# Swapping side chains on a nanobody against a kinesin light chain

The target is a kinesin light chain from an unclassified Pseudogymnoascus, possibly just one domain of it: MANLAATWSQQGRYNKAEQLELQVLDLQKSVLGEKHPDTILAMANLAATYFVQQRYNEAEKLGVDVLSLYQEVLGDKHPDTISAREILMATYKKLGRYDEAKKLESQS

The starting binder is a 113-residue nanobody: EVQLVESGGGVVQPGGSLRLSCVASRIDVDRFWMAWYRQTPGNQRDWLATILGPETTIYADSVKGRFTVSRDNAKNTVYLQMNSLRPEDTALYYCRDDRDGYWGQGTLVTVSS

In silico complex, binder last:
Amino acid sequence: MANLAATWSQQGRYNKAEQLELQVLDLQKSVLGEKHPDTILAMANLAATYFVQQRYNEAEKLGVDVLSLYQEVLGDKHPDTISAREILMATYKKLGRYDEAKKLESQS
Amino acid sequence: EVQLVESGGGVVQPGGSLRLSCVASRIDVDRFWMAWYRQTPGNQRDWLATILGPETTIYADSVKGRFTVSRDNAKNTVYLQMNSLRPEDTALYYCRDDRDGYWGQGTLVTVSS
């Protein structure tokens, strides 16, 4: 489902892809819980989808939650936490929010 | 089982170039978030670059302008082109499927006179 959503996004079917990803996320939250690694991964995949679509405000909102959850569950040095931080920093730079990107860098 | 195999490491002089390859099996590199990392002895793995979606790339400041990540979907391969190499780039280089957390075995790059 997540792979199909990414394919549809690239083919200009963004609304359908987003709806499928949101449905998967809602199901995972209710079945697995918000802190379950698979739930956090689904959130990370959605944030990356928004970033690729140049929907940087949506990527930022979700990316903040993803980073916070990975920091809590996996710690700051885990590769998934590092990846989430770097994508969020890139998101802030795309939004022109360079001070916020720099704040994330100093926290690493 | 997902398998990532890095190659292209070797010994080069400062200022030289190398191109690393990461061949993937059981996953398509065009659908996954692929990244390059490196590790020196006694240290944690450092993130270098990420490729997302078809054309989106993100780089660590330490390698921006010197390293370029790309992919060849027909060969299911992600590349790291490393230019203007420095002795501090000496490390074991890994590709990773950042979506699912799979690592390659690593390929050694040595930059020395």

The site is largely helical. Target Ala48, Phe51, Val52 and Ile87 form a nonpolar patch, covered by binder Trp33 from the CDR1 loop and Leu52, Thr56 and Ile58 from CDR2. The binder's CDR3 meets polar target residues, including Asp80 and Ser83. Numbering runs sequentially along each chain, without an antibody scheme.

All structures and effects on binding here are computed predictions, with no laboratory measurement behind them. Each candidate is built from, and compared with, the best design so far.

## L52I

Should L52I go into the affinity-maturation round?

Prediction: No; it seems to undermine binding. Like leucine, isoleucine touches target Phe51 and Ile87, but the binder shifts and its Ile58 loses both. Branching nearer the backbone may fit this CDR2 position poorly.

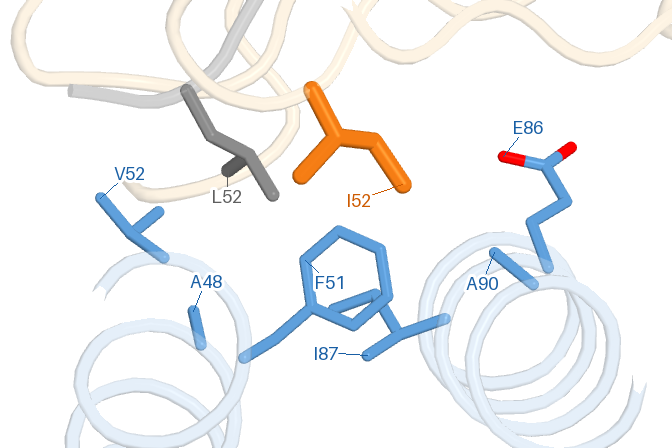
L52I near target Phe51 and Ile87, with the old side chain gray, the new one orange and target residues blue. Only one of the repeated predictions is pictured each time, with dashes for its possible hydrogen bonds; the text counts only contacts that most of the models share.

## L52I, T56L and R96H

Will the target be bound less tightly after L52I, T56L and R96H?

Prediction: Yes, less tightly. The binder cannot be placed reliably, so its new contacts are unknown. Histidine probably cannot preserve binder Arg96's salt bridge to target Asp80, though L52I is already unfavorable alone.

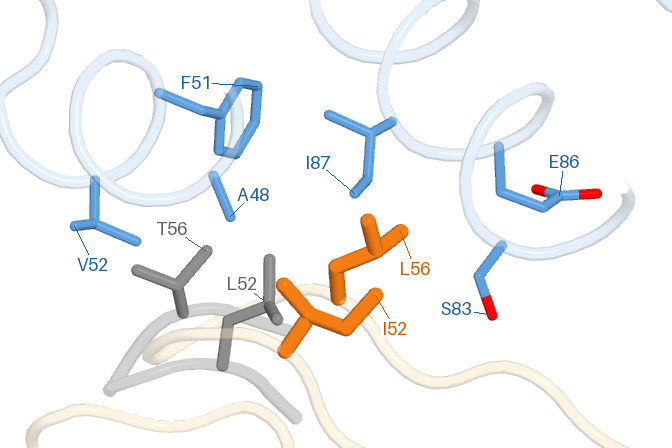
L52I and T56L near target Phe51, Val52 and Ile87.

## L52F

Which binds more strongly, the L52F candidate or the best design so far?

Prediction: The best design so far. The candidate's position on the target is uncertain. A rigid ring may be too bulky where leucine fits against target Phe51 and Ile87.

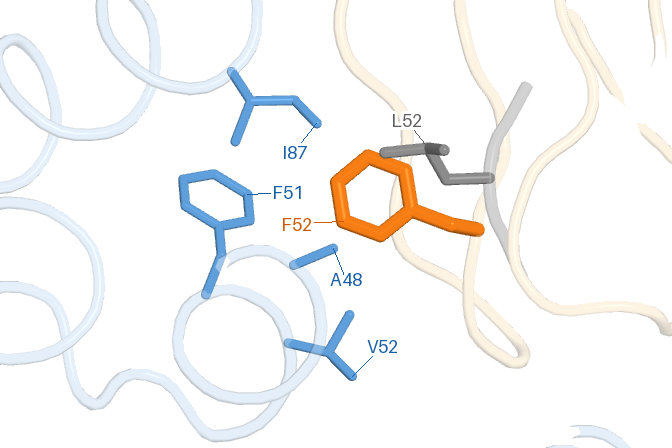
L52F near target Ala48, Phe51 and Ile87.

## P54T

With P54T as the only difference, would binding remain the same?

Prediction: No, it would decrease sharply. Binder Pro54 rests against target Gln10, while threonine yields no dependable arrangement. Lost loop rigidity may contribute, but that need not mean only proline works here.

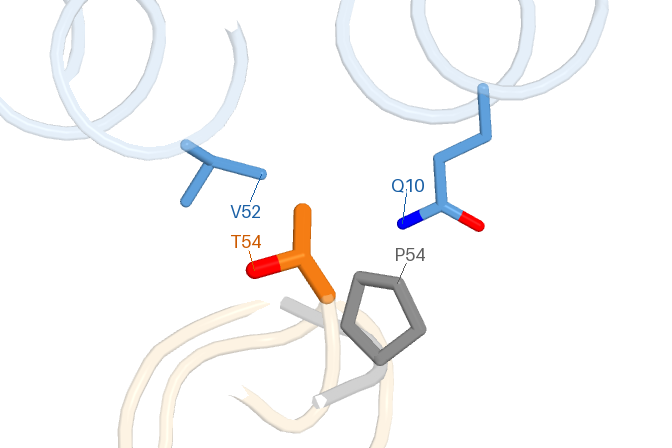
P54T laid onto the earlier design's pose, near target Gln10 and Val52.

## D98S

True or false: D98S strengthens binding?

Prediction: False; binding gets weaker. Asp98 in CDR3 hydrogen-bonds to target Ser83. Serine is shorter and uncharged, but the modelled complex is too uncertain to show which difference matters.

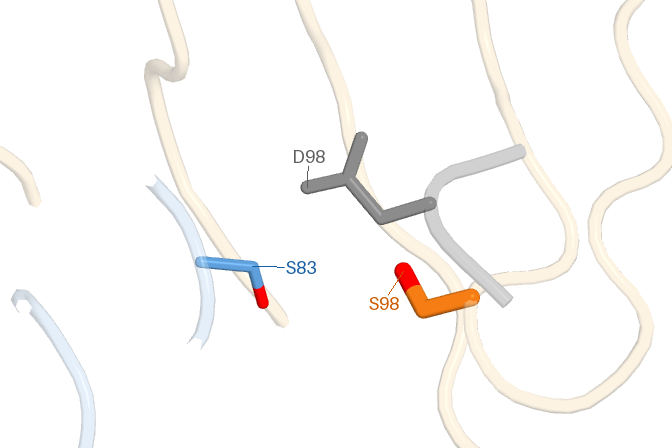
D98S beside target Ser83.

## P54Q and I58H

Should P54Q and I58H go into affinity maturation?

Prediction: Yes; together they seem to boost binding. The binder shifts, and position 54 loses target Gln10. Where Ile58 touched target Phe51, Ile87 and Ala90, histidine hydrogen-bonds to target Glu86 and Glu105 and leans on Met89. A polar ring plausibly suits this acidic area, although neither swap is tested alone. Both carry forward.

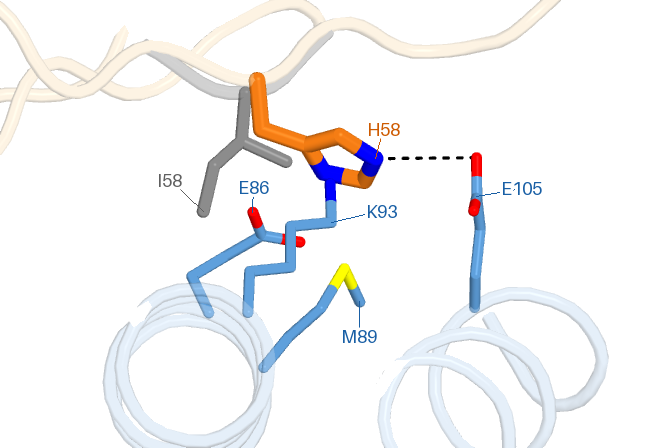
I58H near target Glu86, Met89 and Glu105, with the old binder laid onto the new pose.

## W33F

Will the target be held less tightly after W33F?

Prediction: Yes, less tightly. Phenylalanine keeps target Ala48 and Ile87 and adds Phe51, but lacks tryptophan's ring nitrogen for hydrogen bonding to target Ser83. That loss may matter in this particular design.

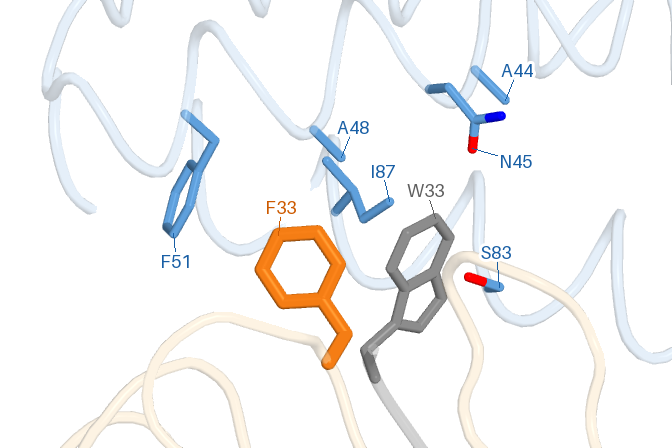
W33F among target Ala48, Phe51, Ser83 and Ile87.

## R99Y

How does R99Y rank against the best design so far?

Prediction: The candidate appears stronger. In CDR3, a salt bridge to target Glu21 gives way to a tyrosine that lies against target Glu21 and Asn45, with a hydrogen bond to the first and a backbone hydrogen bond to the second. Binder Asp30 and Phe32 also gain target Tyr14. The broader contact may outweigh the lost charge pair, and R99Y is kept.

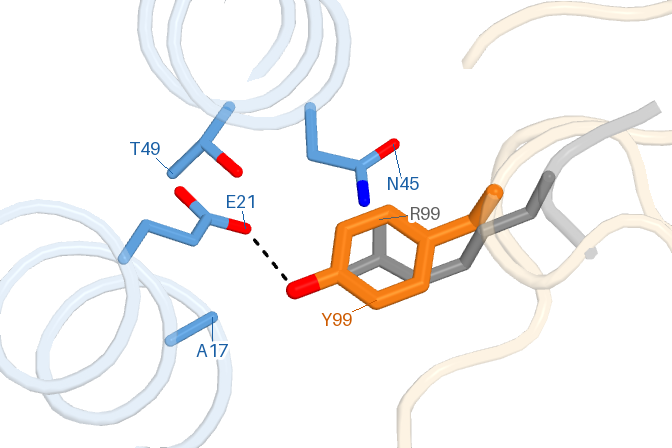
R99Y near target Glu21 and Asn45.

## F32L and W33F

If only F32L and W33F were added, would binding stay the same?

Prediction: No, it would fall steeply. Binder Phe32 touches target Tyr14, Ala48 and Val52, whereas leucine finds no lasting partner. Position 33 loses target Ala44 and Ser83. Shrinking both neighbors probably loosens CDR1's fit.

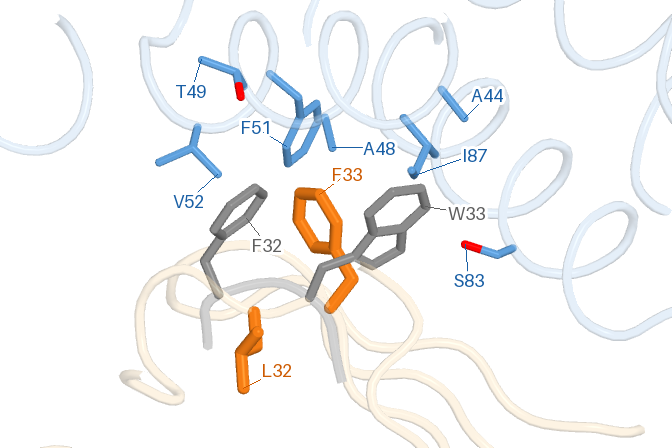
F32L and W33F near target Ala48, Val52 and Ile87.

## R31L, W33F and Y99R

True or false: combining R31L, W33F and Y99R strengthens binding?

Prediction: True, binding improves. Binder Arg99 regains its salt bridge to target Glu21, Phe33 keeps target Ala48 and Ile87, and position 31 has no stable contact before or after. All three swaps carry forward.

This sequence differs from the earlier lone W33F candidate only by R31L, which points to leucine as the helpful change. Direct contacts do not explain why.

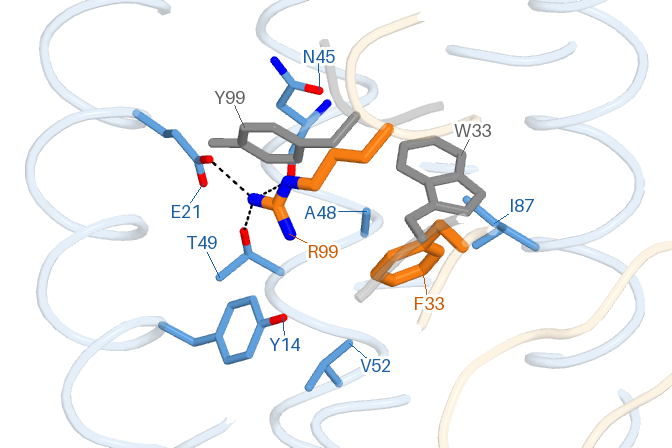
W33F and Y99R near target Glu21, Ala48 and Ile87.

## V29I and F32Y

Do V29I and F32Y belong in the maturation round?

Prediction: No; they seem to weaken binding. Binder Phe32 grazes target Ser9 and Tyr14, while neither new CDR1 residue engages the target consistently. So small a contact change explains little.

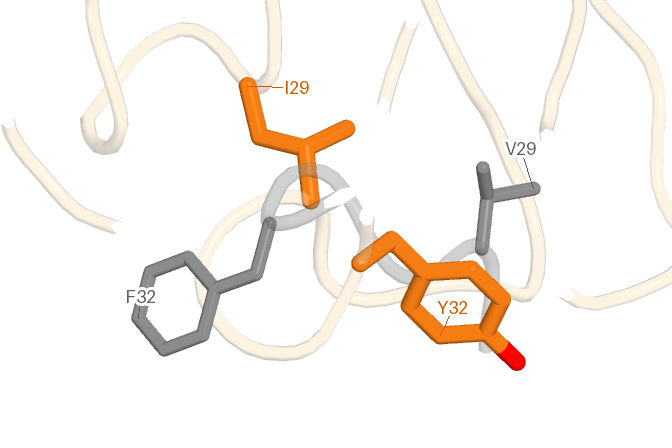
V29I and F32Y, with the old binder laid onto the new pose and no target residue close enough to draw.

## D98S in a new background

Will the target be bound less tightly if D98S is made now?

Prediction: Yes, less tightly. Serine hydrogen-bonds to target Ser83, which aspartate now simply touches, but binder Phe33 loses target Ala48. The new bond may not repay that lost packing.

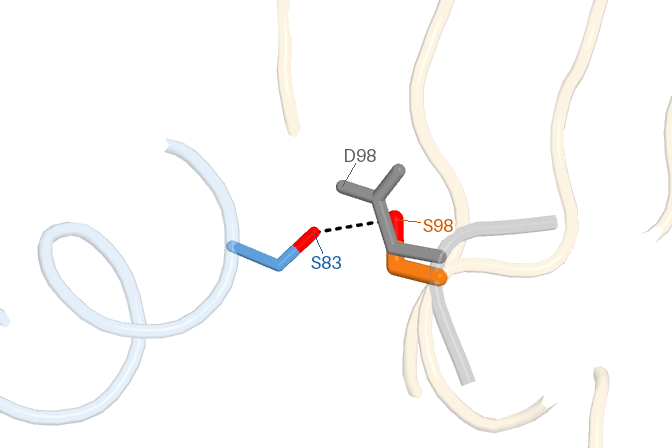
D98S next to target Ser83.

## F32Y, E55D and H58L

Which binds more strongly, the best design so far or its F32Y, E55D and H58L variant?

Prediction: The best design so far. Binder Leu58 touches target Glu86 and Ala90 but cannot reproduce histidine's hydrogen bonds to the glutamates. That is a plausible cost, though binder Tyr32 and Asp55, neither in steady contact, could also contribute.

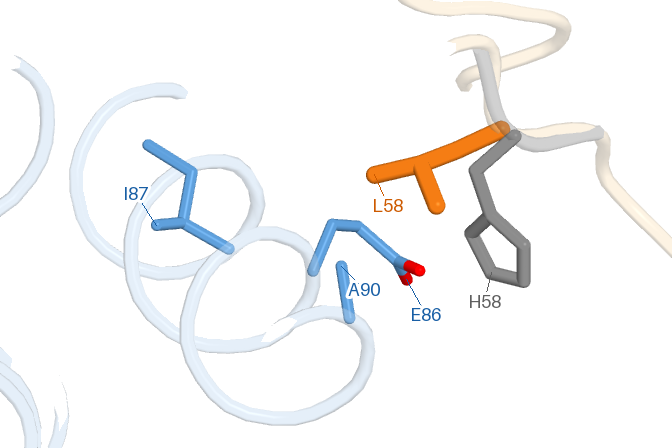
H58L near target Glu86, Ile87 and Ala90, with the old binder laid onto the new pose.

## D30W, F32T and H58N

Would binding remain the same with D30W, F32T and H58N?

Prediction: No, it would drop greatly. No trustworthy complex emerges. The swaps remove binder Asp30, which pairs with target Arg13, along with the rings at positions 32 and 58, and their effects cannot be separated.

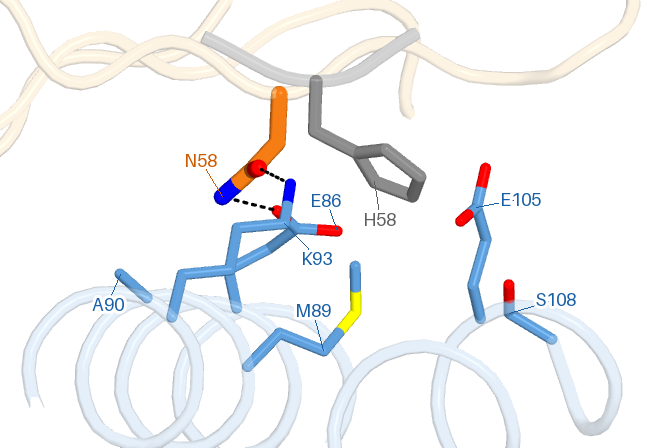
H58N near target Glu86, Met89 and Glu105.

## D28I and V29I

True or false: D28I with V29I strengthens binding?

Prediction: False; binding is essentially unchanged. In CDR1, position 28 stays unengaged while Ile29 newly reaches target Arg13. The loop also gains target Gln10, Tyr14 and Phe51, to no apparent benefit. Neither swap is kept.

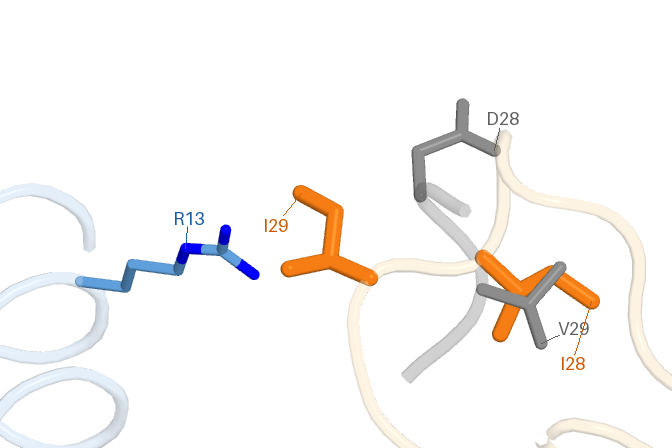
D28I and V29I near target Arg13, with the old binder laid onto the new pose.

## D28Q and L52F

Should D28Q and L52F enter affinity maturation?

Prediction: No; they seem to undermine binding badly. Binder Gln28 gains a hydrogen bond to target Arg13, and Phe52 adds target Glu86 and Ala90. However, binder Thr50 and His58 lose packing against target Glu86 and Glu105, respectively. The larger ring may crowd its neighbors, consistent with L52F alone.

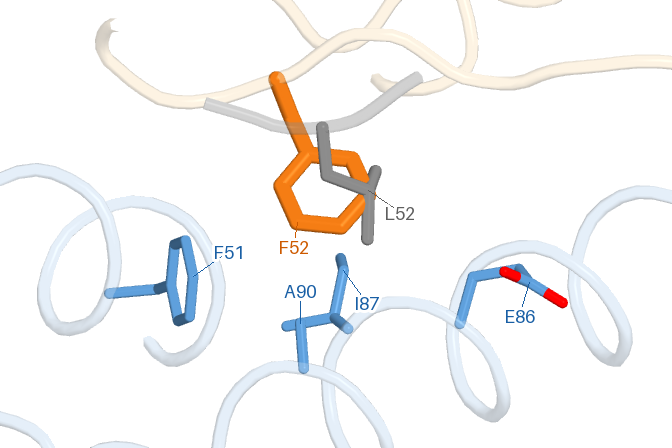
L52F among target Phe51, Glu86, Ile87 and Ala90.

## F32Y

Will the target be bound less tightly after F32Y alone?

Prediction: Yes, less tightly. The ring trades glancing contacts with target Ser9 and Tyr14 for Ala6. The added hydroxyl may favor a less useful placement, and could have burdened the earlier combinations containing F32Y.

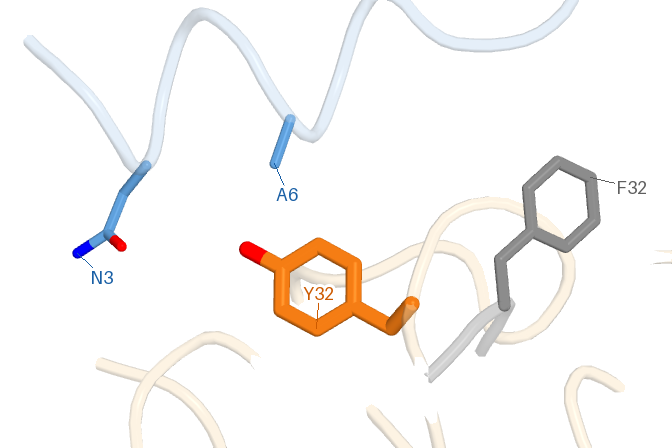
F32Y near target Asn3 and Ala6, with the old binder laid onto the new pose.

## G53P

Which binds more strongly, the G53P candidate or the best design so far?

Prediction: The candidate appears stronger. Glycine has no steady partner, whereas proline sits against target Phe51 and may stiffen CDR2. Binder Phe32 gains target Gln10 and Gln11. The swap carries forward, even though binder Asp30 loses its salt bridge to target Arg13 and His58 lets go of target Glu105.

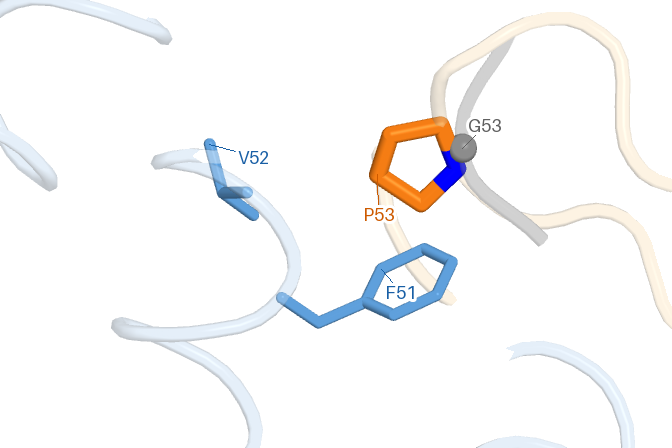
G53P beside target Phe51 and Val52.

## F33L and D98Y

If F33L and D98Y were the only differences, would binding stay the same?

Prediction: No, it would decrease dramatically. Binder Phe33 now nestles among target Tyr14, Ala48, Phe51, Val52 and Ile87, and Asp98 meets target Ser83. The candidate has no reliable placement. Leucine may underfill the patch, tyrosine may crowd its surroundings, or both.

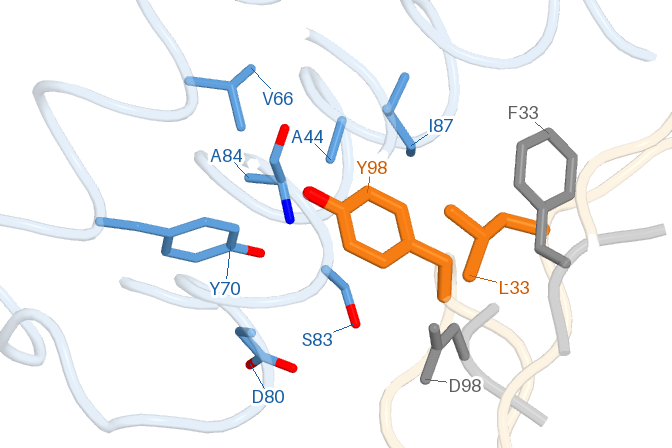
F33L and D98Y near target Ala44, Asp80, Ser83 and Ile87.

## What this target wants

The best design overall is the G53P candidate, which carries R31L, W33F, G53P, P54Q and I58H. It has a confidently modelled interface and is predicted to bind far better than the start.

Its sequence is: EVQLVESGGGVVQPGGSLRLSCVASRIDVDLFFMAWYRQTPGNQRDWLATILPQETTHYADSVKGRFTVSRDNAKNTVYLQMNSLRPEDTALYYCRDDRDGYWGQGTLVTVSS

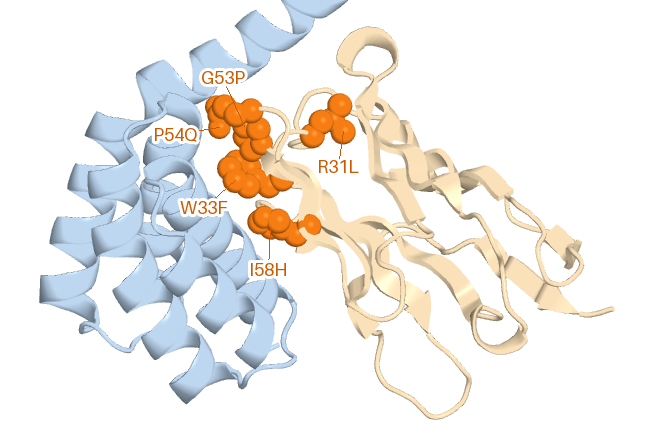
The final complex, with the target pale blue, the binder pale orange and side chains that differ from the start as orange spheres.

The predictions favor close-fitting nonpolar cover over target Ala48, Phe51, Val52 and Ile87, supplied by an aromatic ring at binder position 33, leucine at 52 and proline at 53. Phe33 is favored in company with Leu31, whose contribution appears indirect. Beside them, binder Phe32 lies against target Gln10, Gln11, Tyr14 and Val52.

Around that core, they favor polar partners. Binder His58 hydrogen-bonds to target Glu86 and Lys93, Gln54 to the backbone of target Val52, Asp30 to target Gln10 and Tyr14, and Arg99 to target Tyr14 and Asn45, although tyrosine also serves at 99. Binder Arg96 pairs with target Asp80, and Asp98 rests on target Ser83. Framework aromatics Tyr37, Trp47 and Trp103 together cover target Pro79, Ile82 and Glu86.

In the binder, the predictions argue against isoleucine or phenylalanine at 52, threonine at 54, tyrosine at 32 and serine at 98. Shrinking Phe32 or Phe33 and replacing His58 or Arg96 also look risky, though that evidence comes only from combined swaps.